Scientist: The target is a DUF327 family protein from Bacillota, possibly just one domain of it, and the binder is an 88-residue minibinder.

Target: MKINGINKQAFWPKKNKVESKGEKSFNNQLDLANREHSKEQLRKMLKKINHVGNMLKVQASESSVADYKQLITEYLAYVLKNFYTLRKSRSLDYSTLYTRIEIIDKEVEQLTEHLLENEKEALDIVATLDKINGLLLDIYQ

Starting binder: DERQKRKVAFAVNFFKDFDLEALKKYPPDSPEMRPFRIIFRQHVEDDPVLQKALIENEELRELVEWLYKNFPEDFSEDFKKKVEEALQ

The predicted pose of the binder on its target:
């Protein structure tokens, strides 16, 4: 399958490739199909974040730091958009969500300031990147 | 330069997807507004090109005005000046 984002990721409620009865993901549960699609999208975004994060371990520049921050911002925006669109069908705890976003924002800011300003303070860049990746993975639970 | 254009396009489209009338139903100091405010600050903090693009977009003008009225602390001093000039 070529991953162009055209029709192979259509596990949407619209069911672009689902037949009337042969749609296993449709018949299993519309909710399961929507969750699986969202998780797949989040995993794709995390792979991009990990790739750029790995480049920061080797060499950081204003350009690569900006890319890393932008990718995380887009990830969090995607999570937030899904959170608000699902509000009607679920009781969700907004306080937990914003607390997790604040923690991620602080960790990213500390890391990127360290990388760009050549601070002398010890920062375990690898451990910090792993922590950020873990927080990003967990926020959509 | 191309990165900046992409950032602006993403942010403008992202904020257009929010229904301002639905957002207004949440009290400004409620927990429901907190995640939205965090994302807004992440996009606009220290980005004068994005700040200008948000102010100049007529579809987002009401949203920016509403955010400034209710959450002025989310705006940098430079951004406040730009918003106040645009509001006249």
């Amino acid at each position: 399958m070529k991953i162009n984002g055209i029709n192979k990721q259509a596990f949407w409620p619209k069911k672009n490739k689902v037949e009337s009865k042969g749609e296993k993901s449709f018949n299993n549960q519309l909710d399961l199909a929507n969750r699986e699609h969202s998780k797949e999208q989040l995993r794709k975004m995390l792979k991009k974040i990990n790739h750029v994060g790995n480049m920061l371990k080797v060499q950081a520049s204003e350009s690569s730091v900006a890319d890393y921050k932008q990718l995380i911002t887009e990830y969090l925006a995607y999570v937030l958009k899904n959170f608000y669109t699902l509000r009607k069908s679920r009781s969700l705890d907004y306080s937990t969500l914003y607390t997790r976003i604040e923690i991620i924002d602080k960790e990213v800011e500390q890391l990127t300031e360290h990388l760009l300003e050549n601070e002398k303070e010890a920062l375990d860049i690898v451990a910090t990147l792993d922590k950020i990746n873990g927080l990003l993975l967990d926020i959509y639970q | 330069d191309e990165r900046q254009k992409r950032k602006v396009a993403f942010a403008v489209n992202f904020f257009k997807d929010f229904d301002l009338e639905a957002l207004k139903k949440y009290p400004p100091d409620s927990p429901e507004m907190r995640p939205f405010r965090i994302i807004f600050r992440q996009h606009v903090e220290d980005d004068p090109v994005l700040q200008k693009a948000l102010i100049e977009n007529e579809e987002l003008r009401e949203l920016v005005e509403w955010l400034y009225k209710n959450f002025p602390e989310d705006f940098s001093e430079d951004f406040k000046k730009k918003v106040e000039e645009a509001l006249q």

Where is the site?

Colleague: Mainly on the target's helices between Ser63 and Glu109, plus a loop from Gln9 to Trp12. All structures and outcomes here are computed predictions, plausible but untested by experiment. Each round changes the best binder so far, which we call the reference.

Scientist: The first round pairs Phe10Tyr with Asp17Asn, both in the binder's first helix. The starting design has no reliable placement on the target, so neither old residue has known contacts. Is predicted binding stronger or weaker?

Colleague: Weaker. One swap adds a hydroxyl to a ring and the other removes a negative charge, but the binder remains unplaced, and we can't separate their effects.

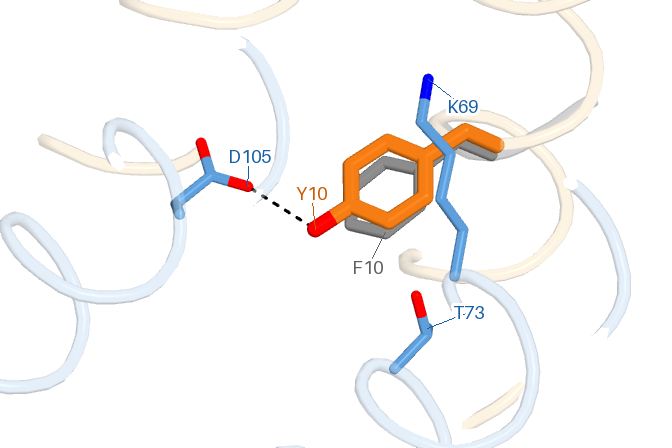
Phe10Tyr near target Lys69, Thr73 and Asp105, with the old side chain gray, the new one orange and target residues blue. Dashes in these pictures mark polar contacts in a single prediction; the discussion ignores those that don't recur across predictions.

Scientist: Lys7Leu is in the same helix, where the lysine has no known partner. Would its predicted binding be weaker than the reference's, or stronger?

Colleague: Weaker, the prediction says. Leucine replaces a flexible, charged side chain with a hydrophobic one, though there are no trustworthy contacts to explain the drop.

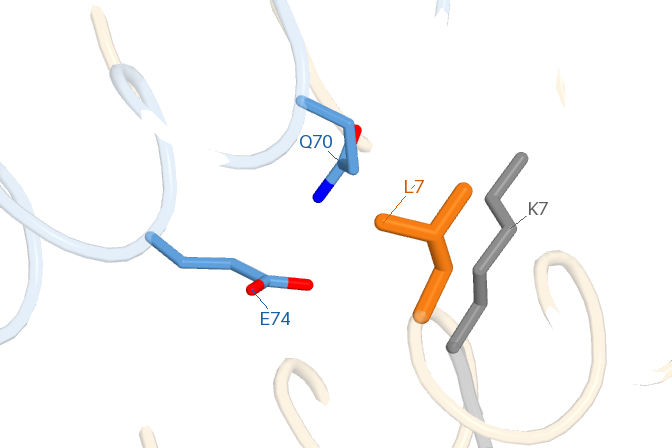
Lys7Leu with target Gln70 and Glu74.

Scientist: Is Asp17Asn alone, at that still unplaced aspartate, an upgrade?

Colleague: No, it's predicted to be a sideways move, and the placement stays uncertain. That suggests the tyrosine contributed to the first round's loss.

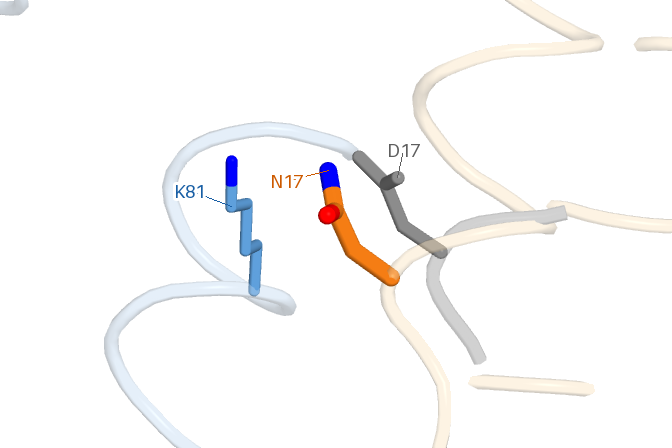
Asp17Asn with target Lys81.

Scientist: Back to Phe10, whose partners are unknown. Is Phe10Leu predicted to strengthen or weaken binding?

Colleague: To weaken it. Leucine is hydrophobic too, but smaller and without the flat ring. Perhaps the ring's shape matters, though no dependable pose shows how.

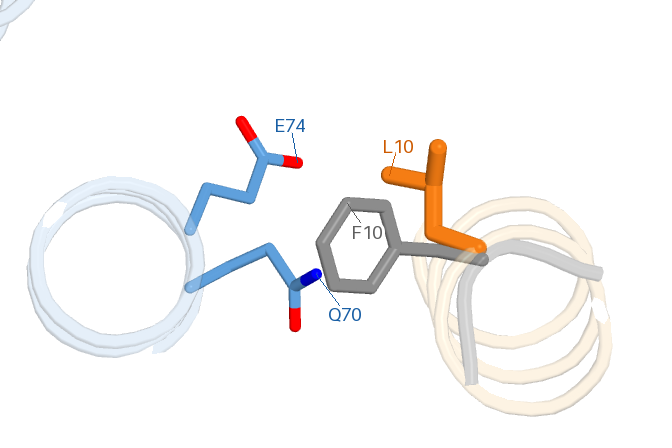
Phe10Leu with target Gln70 and Glu74.

Scientist: Now Phe10Leu comes with Glu32Lys, in the third helix. Neither old residue has established contacts. Does the pair favour or disfavour modelled binding?

Colleague: It disfavours predicted binding, and the binder is still unsettled. Phe10Leu already loses alone, so all we learn is that the charge reversal doesn't rescue it.

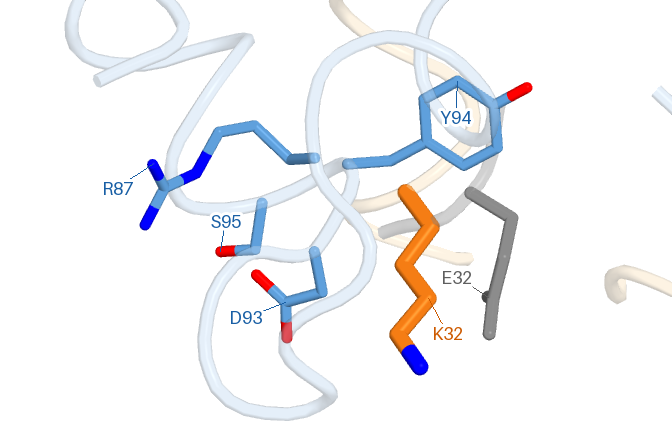
Glu32Lys with target Arg87, Asp93, Tyr94 and Ser95.

Scientist: I'm thinking about Arg34Gly, at a third-helix arginine with no assigned partner. Worth it?

Colleague: Not for binding; no change is expected. Glycine removes the side chain and tends to loosen helices, but a binder without a defined pose may have little to lose.

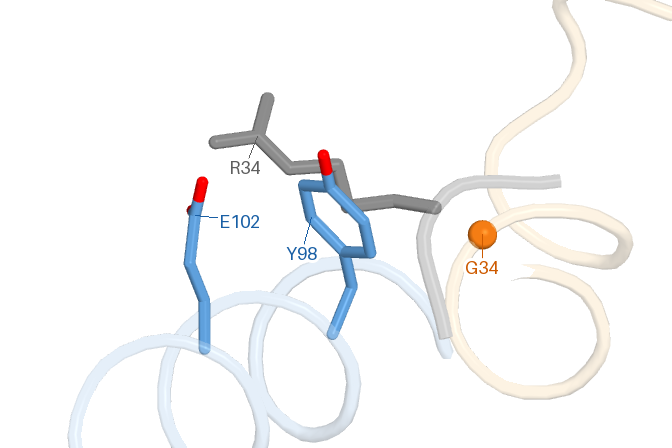
Arg34Gly with target Tyr98 and Glu102.

Scientist: Take Lys7Met in the first helix with Pro35Ala in the third, both without known contacts. Stronger or weaker?

Colleague: Neither; the prediction is about equal. Methionine keeps lysine's long, unbranched shape, and alanine generally suits helices, yet no clear docking emerges.

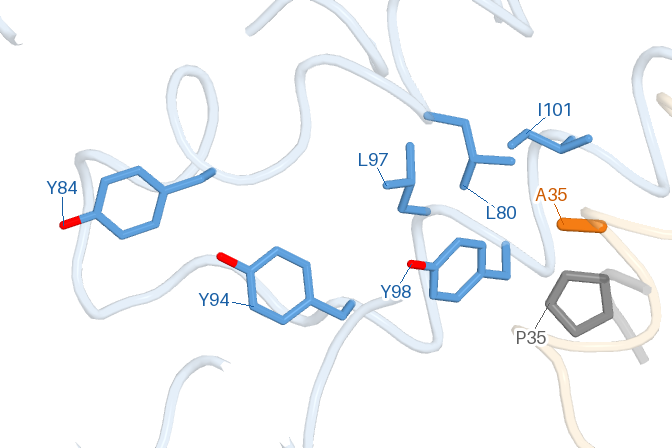
Pro35Ala with target Leu80, Tyr94, Leu97, Tyr98 and Ile101.

Scientist: Ile39, in the third helix, has no reliable contacts either. Would Ile39Val be expected to bind more weakly or more strongly?

Colleague: Probably neither; the two are modelled as roughly equal. Valine is a similar branched side chain, one carbon smaller, and the pose remains unresolved.

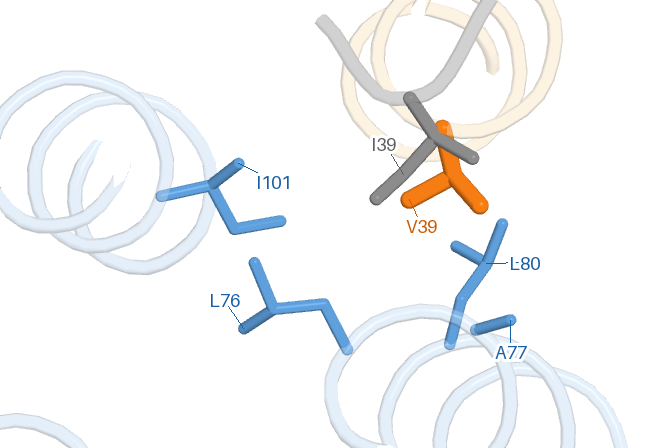
Ile39Val with target Leu76, Ala77, Leu80 and Ile101.

Scientist: Is Pro35His, at the same unplaced proline, an upgrade over the reference?

Colleague: No, it's a predicted downgrade. A larger, polar ring may fit poorly here, but with the binder's position in doubt, that's a guess.

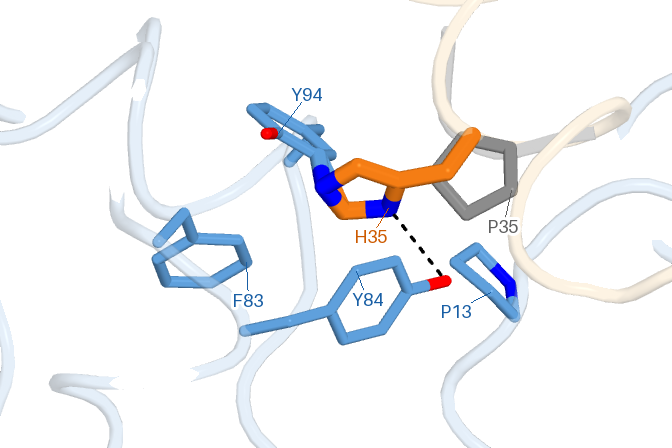
Pro35His with target Pro13, Phe83, Tyr84 and Tyr94.

Scientist: Next are Arg3Ser in the first helix and Glu32Met in the third, again with no known partners. Are they predicted to strengthen or weaken binding?

Colleague: To weaken it. Each removes a charge, and there is no credible interface to tell us which matters. The starting design remains the reference.

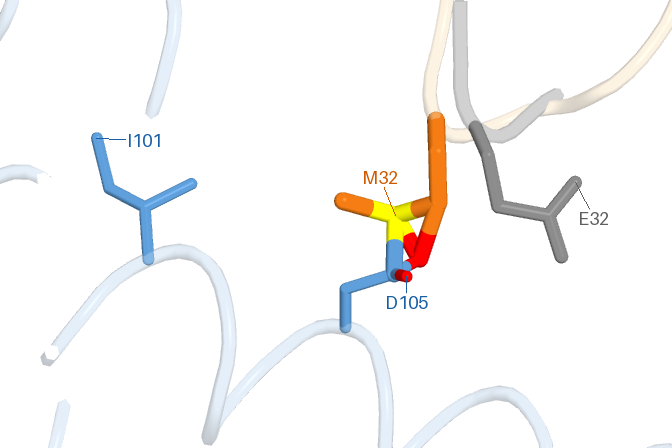
Glu32Met with target Ile101 and Asp105.

Scientist: His43, in the third helix, also has no established contacts. Is His43Phe expected to favour or disfavour binding?

Colleague: It favours predicted binding by a large margin, and becomes the reference. The binder now has a defined pose, with Phe43 resting against target Thr73 and Ala77. Those small side chains offer methyl groups and leave room for a ring. Phenylalanine can probably cover them without the cost of burying histidine's polar nitrogens.

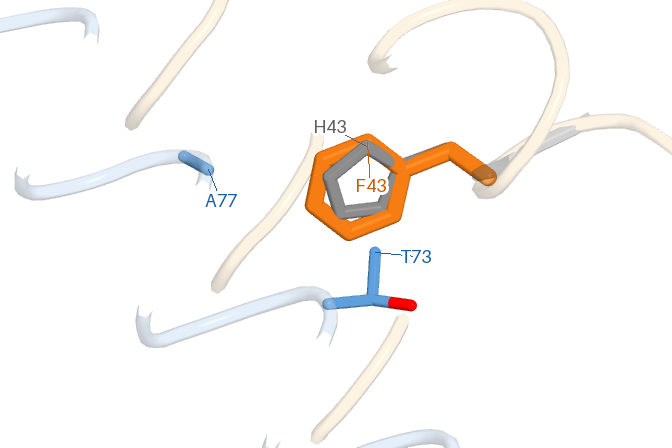
His43Phe with target Thr73 and Ala77.

Scientist: In this reference, binder Pro35 lies against target Leu80, Leu97 and Tyr98. Is Pro35Tyr worth it?

Colleague: Probably not; predicted binding falls sharply. The tyrosine keeps Leu80 and Leu97, trades Tyr98 for Ile101, and hydrogen-bonds to the backbone of target Leu76. The binder shifts, bringing its Pro31 to target Tyr94 and its Gln42 to Thr73. But its Arg3 leaves target Ala66, and its Leu23 and Glu32 leave Tyr84. The ring may be too bulky for this hydrophobic patch, whatever the hydrogen bond adds.

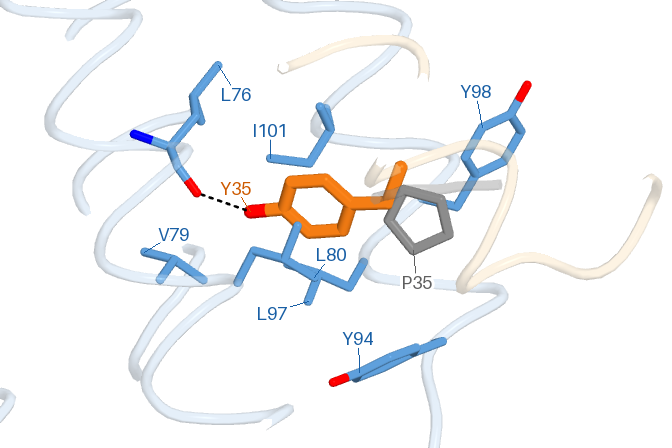
Pro35Tyr with target Leu76, Leu80, Leu97, Tyr98 and Ile101.

Scientist: Now Phe10Trp with Arg34His. Binder Phe10 touches target Phe11, Glu74 and Ala77, while Arg34 leans on target Tyr98. Stronger or weaker?

Colleague: Much weaker, as modelled. The tryptophan retains Glu74 and Ala77 but loses Phe11, and the histidine still meets Tyr98. The larger ring may sit badly, or histidine may cover the tyrosine less well than arginine does. Either swap could be responsible.

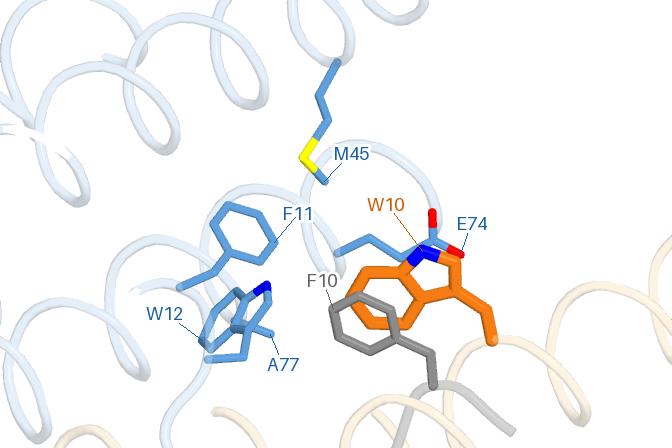
Phe10Trp with target Phe11, Trp12, Glu74 and Ala77.

Scientist: Arg34Glu changes that same partner of target Tyr98. It comes with Glu58Gln, at a fifth-helix residue that makes no lasting contact. Would this variant be predicted to bind more weakly or more strongly?

Colleague: Far more weakly, the prediction suggests. Neither new residue holds on to the target, and the binder moves. Its Phe18 and Leu23 lose target Tyr84, and its Glu32 loses Tyr94. Arginine's flat, positive tip suits an aromatic face better than a carboxylate does, so it may help once the binder is docked. Still, Glu58Gln could share the blame.

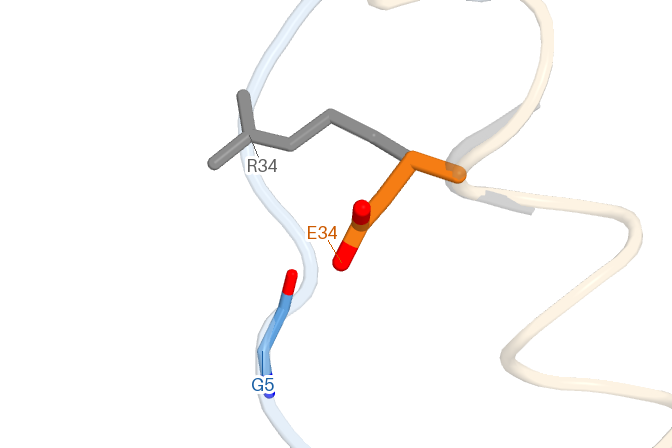
Arg34Glu with target Gly5.

Scientist: Lys5, in the first helix, has no persistent contact with the target. Is Lys5Arg an upgrade?

Colleague: No, the prediction makes it a sideways move. Arginine finds no partner either and keeps the positive charge, so presumably little changes.

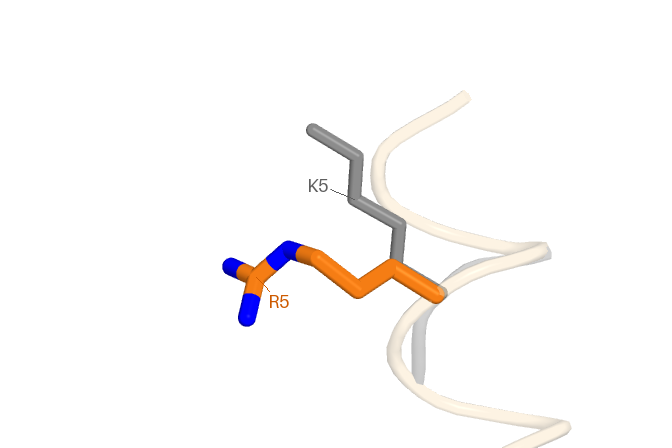
Lys5Arg, with no target residue close enough to be drawn.

Scientist: Val12, further along that helix, also makes no stable contact. Is Val12Asp predicted to strengthen or weaken binding?

Colleague: To weaken it. The aspartate doesn't engage the target, although binder Tyr26 picks up target Arg87. The contacts don't explain the loss. Aspartate is a poor helix former and might disturb the binder's own fold.

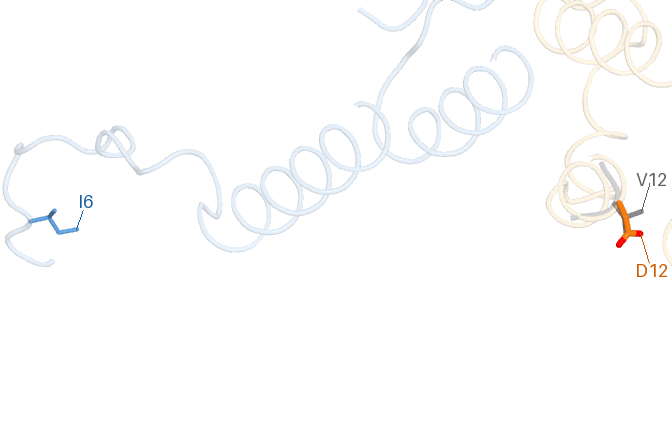
Val12Asp with target Ile6.

Scientist: Asn57 sits in a binder loop, with no regular partner on the target. Does Asn57Tyr favour or disfavour computed binding?

Colleague: It heavily disfavours predicted binding. The tyrosine gains no lasting contact, yet the pose changes and binder Arg3 stops resting on target Asp67. Asparagine often supports tight turns, so the effect may travel through the binder's shape.

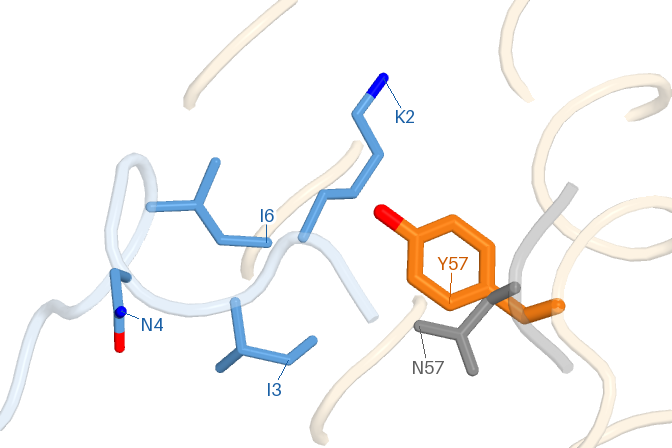
Asn57Tyr with target Lys2, Ile3, Asn4 and Ile6.

Scientist: I'm thinking about Pro35Ile with Ser76Asp. The proline touches target Leu80, Leu97 and Tyr98, and the serine is in a binder loop without firm target contacts. Worth it?

Colleague: Probably, yes. A gain in binding is predicted, and both swaps enter the reference. Ile35 keeps the proline's partners and adds target Ile101, while Asp76 remains unengaged. As the binder resettles, its Pro31 reaches target Tyr94, its Ile38 reaches Asp105 and its Gln42 reaches Thr73. Its Arg3 gives up target Ala66 and a salt bridge to Asp67, and its Phe18 leaves Tyr84.

A branched, nonpolar side chain plausibly fills this patch better than proline, without the bulk of tyrosine or the polarity of histidine. But the swaps come together, so isoleucine can't take sole credit.

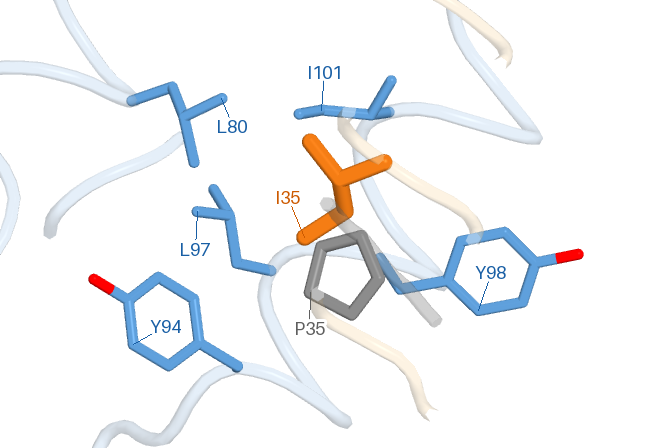
Pro35Ile with target Leu80, Tyr94, Leu97, Tyr98 and Ile101.

Scientist: Binder Phe14, in the first helix, sits against target Ala77. With Phe14Ser, is modelled binding stronger or weaker?

Colleague: Far weaker, by prediction. Serine loses that contact, and binder Phe10 also comes off Ala77. Binder Arg3 regains its salt bridge with target Asp67 but loses a backbone hydrogen bond involving Gln70. Removing the ring probably opens a gap in the hydrophobic cluster around Ala77, which a salt bridge at the edge can't repay.

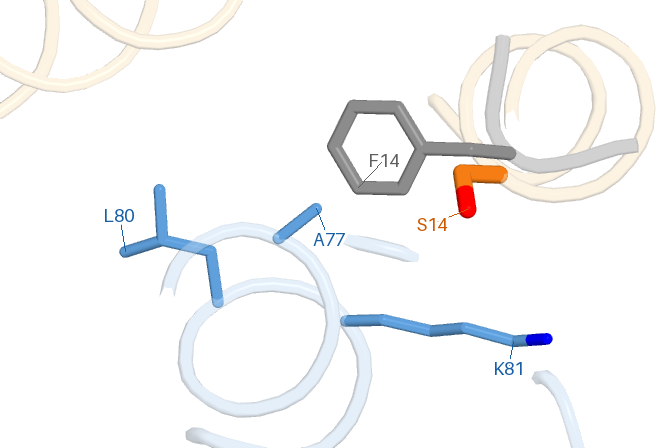
Phe14Ser with target Ala77, Leu80 and Lys81.

Scientist: Which design is best overall?

Colleague: The one carrying His43Phe, Pro35Ile and Ser76Asp. It is predicted to bind far better than the start, and its interface is modelled with confidence.

Final binder: DERQKRKVAFAVNFFKDFDLEALKKYPPDSPEMRIFRIIFRQFVEDDPVLQKALIENEELRELVEWLYKNFPEDFDEDFKKKVEEALQ

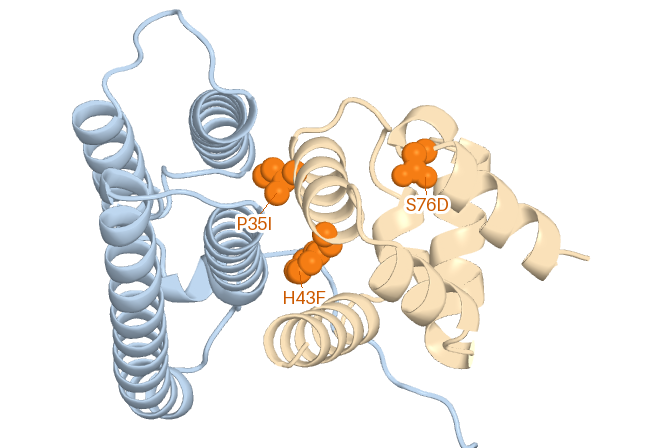
The final complex, with the target pale blue, the binder pale orange and the side chains that differ from the start as orange spheres.

Scientist: So what does this target want from a binder?

Colleague: The predictions favour a hydrophobic centre supplied by the binder's first and third helices. Binder Phe10, Phe14, Ile39 and Phe43 gather around target Ala77, and the clearest single-swap evidence is for phenylalanine at 43 and 14. Position 35 seems to want a medium-sized aliphatic side chain against target Leu80, Leu97, Tyr98 and Ile101. Binder Arg34 and Ile38 also cover Tyr98, while Phe18 and Leu23 meet the target loop around Phe11.

Polar residues border that centre. Binder Arg6 forms salt bridges with target Asp67 and Glu74, binder Asp17 pairs with target Lys81, and binder Gln42 hydrogen-bonds to target Thr73 and Asp105. No swap tests those pairings in a well-defined pose.

The predictions argue against histidine or tyrosine at binder position 35, a small polar residue at 14 and, less firmly, replacing Phe10 or Arg34. They also disfavour aspartate at 12 and tyrosine at 57, even though neither position makes lasting contact with the target.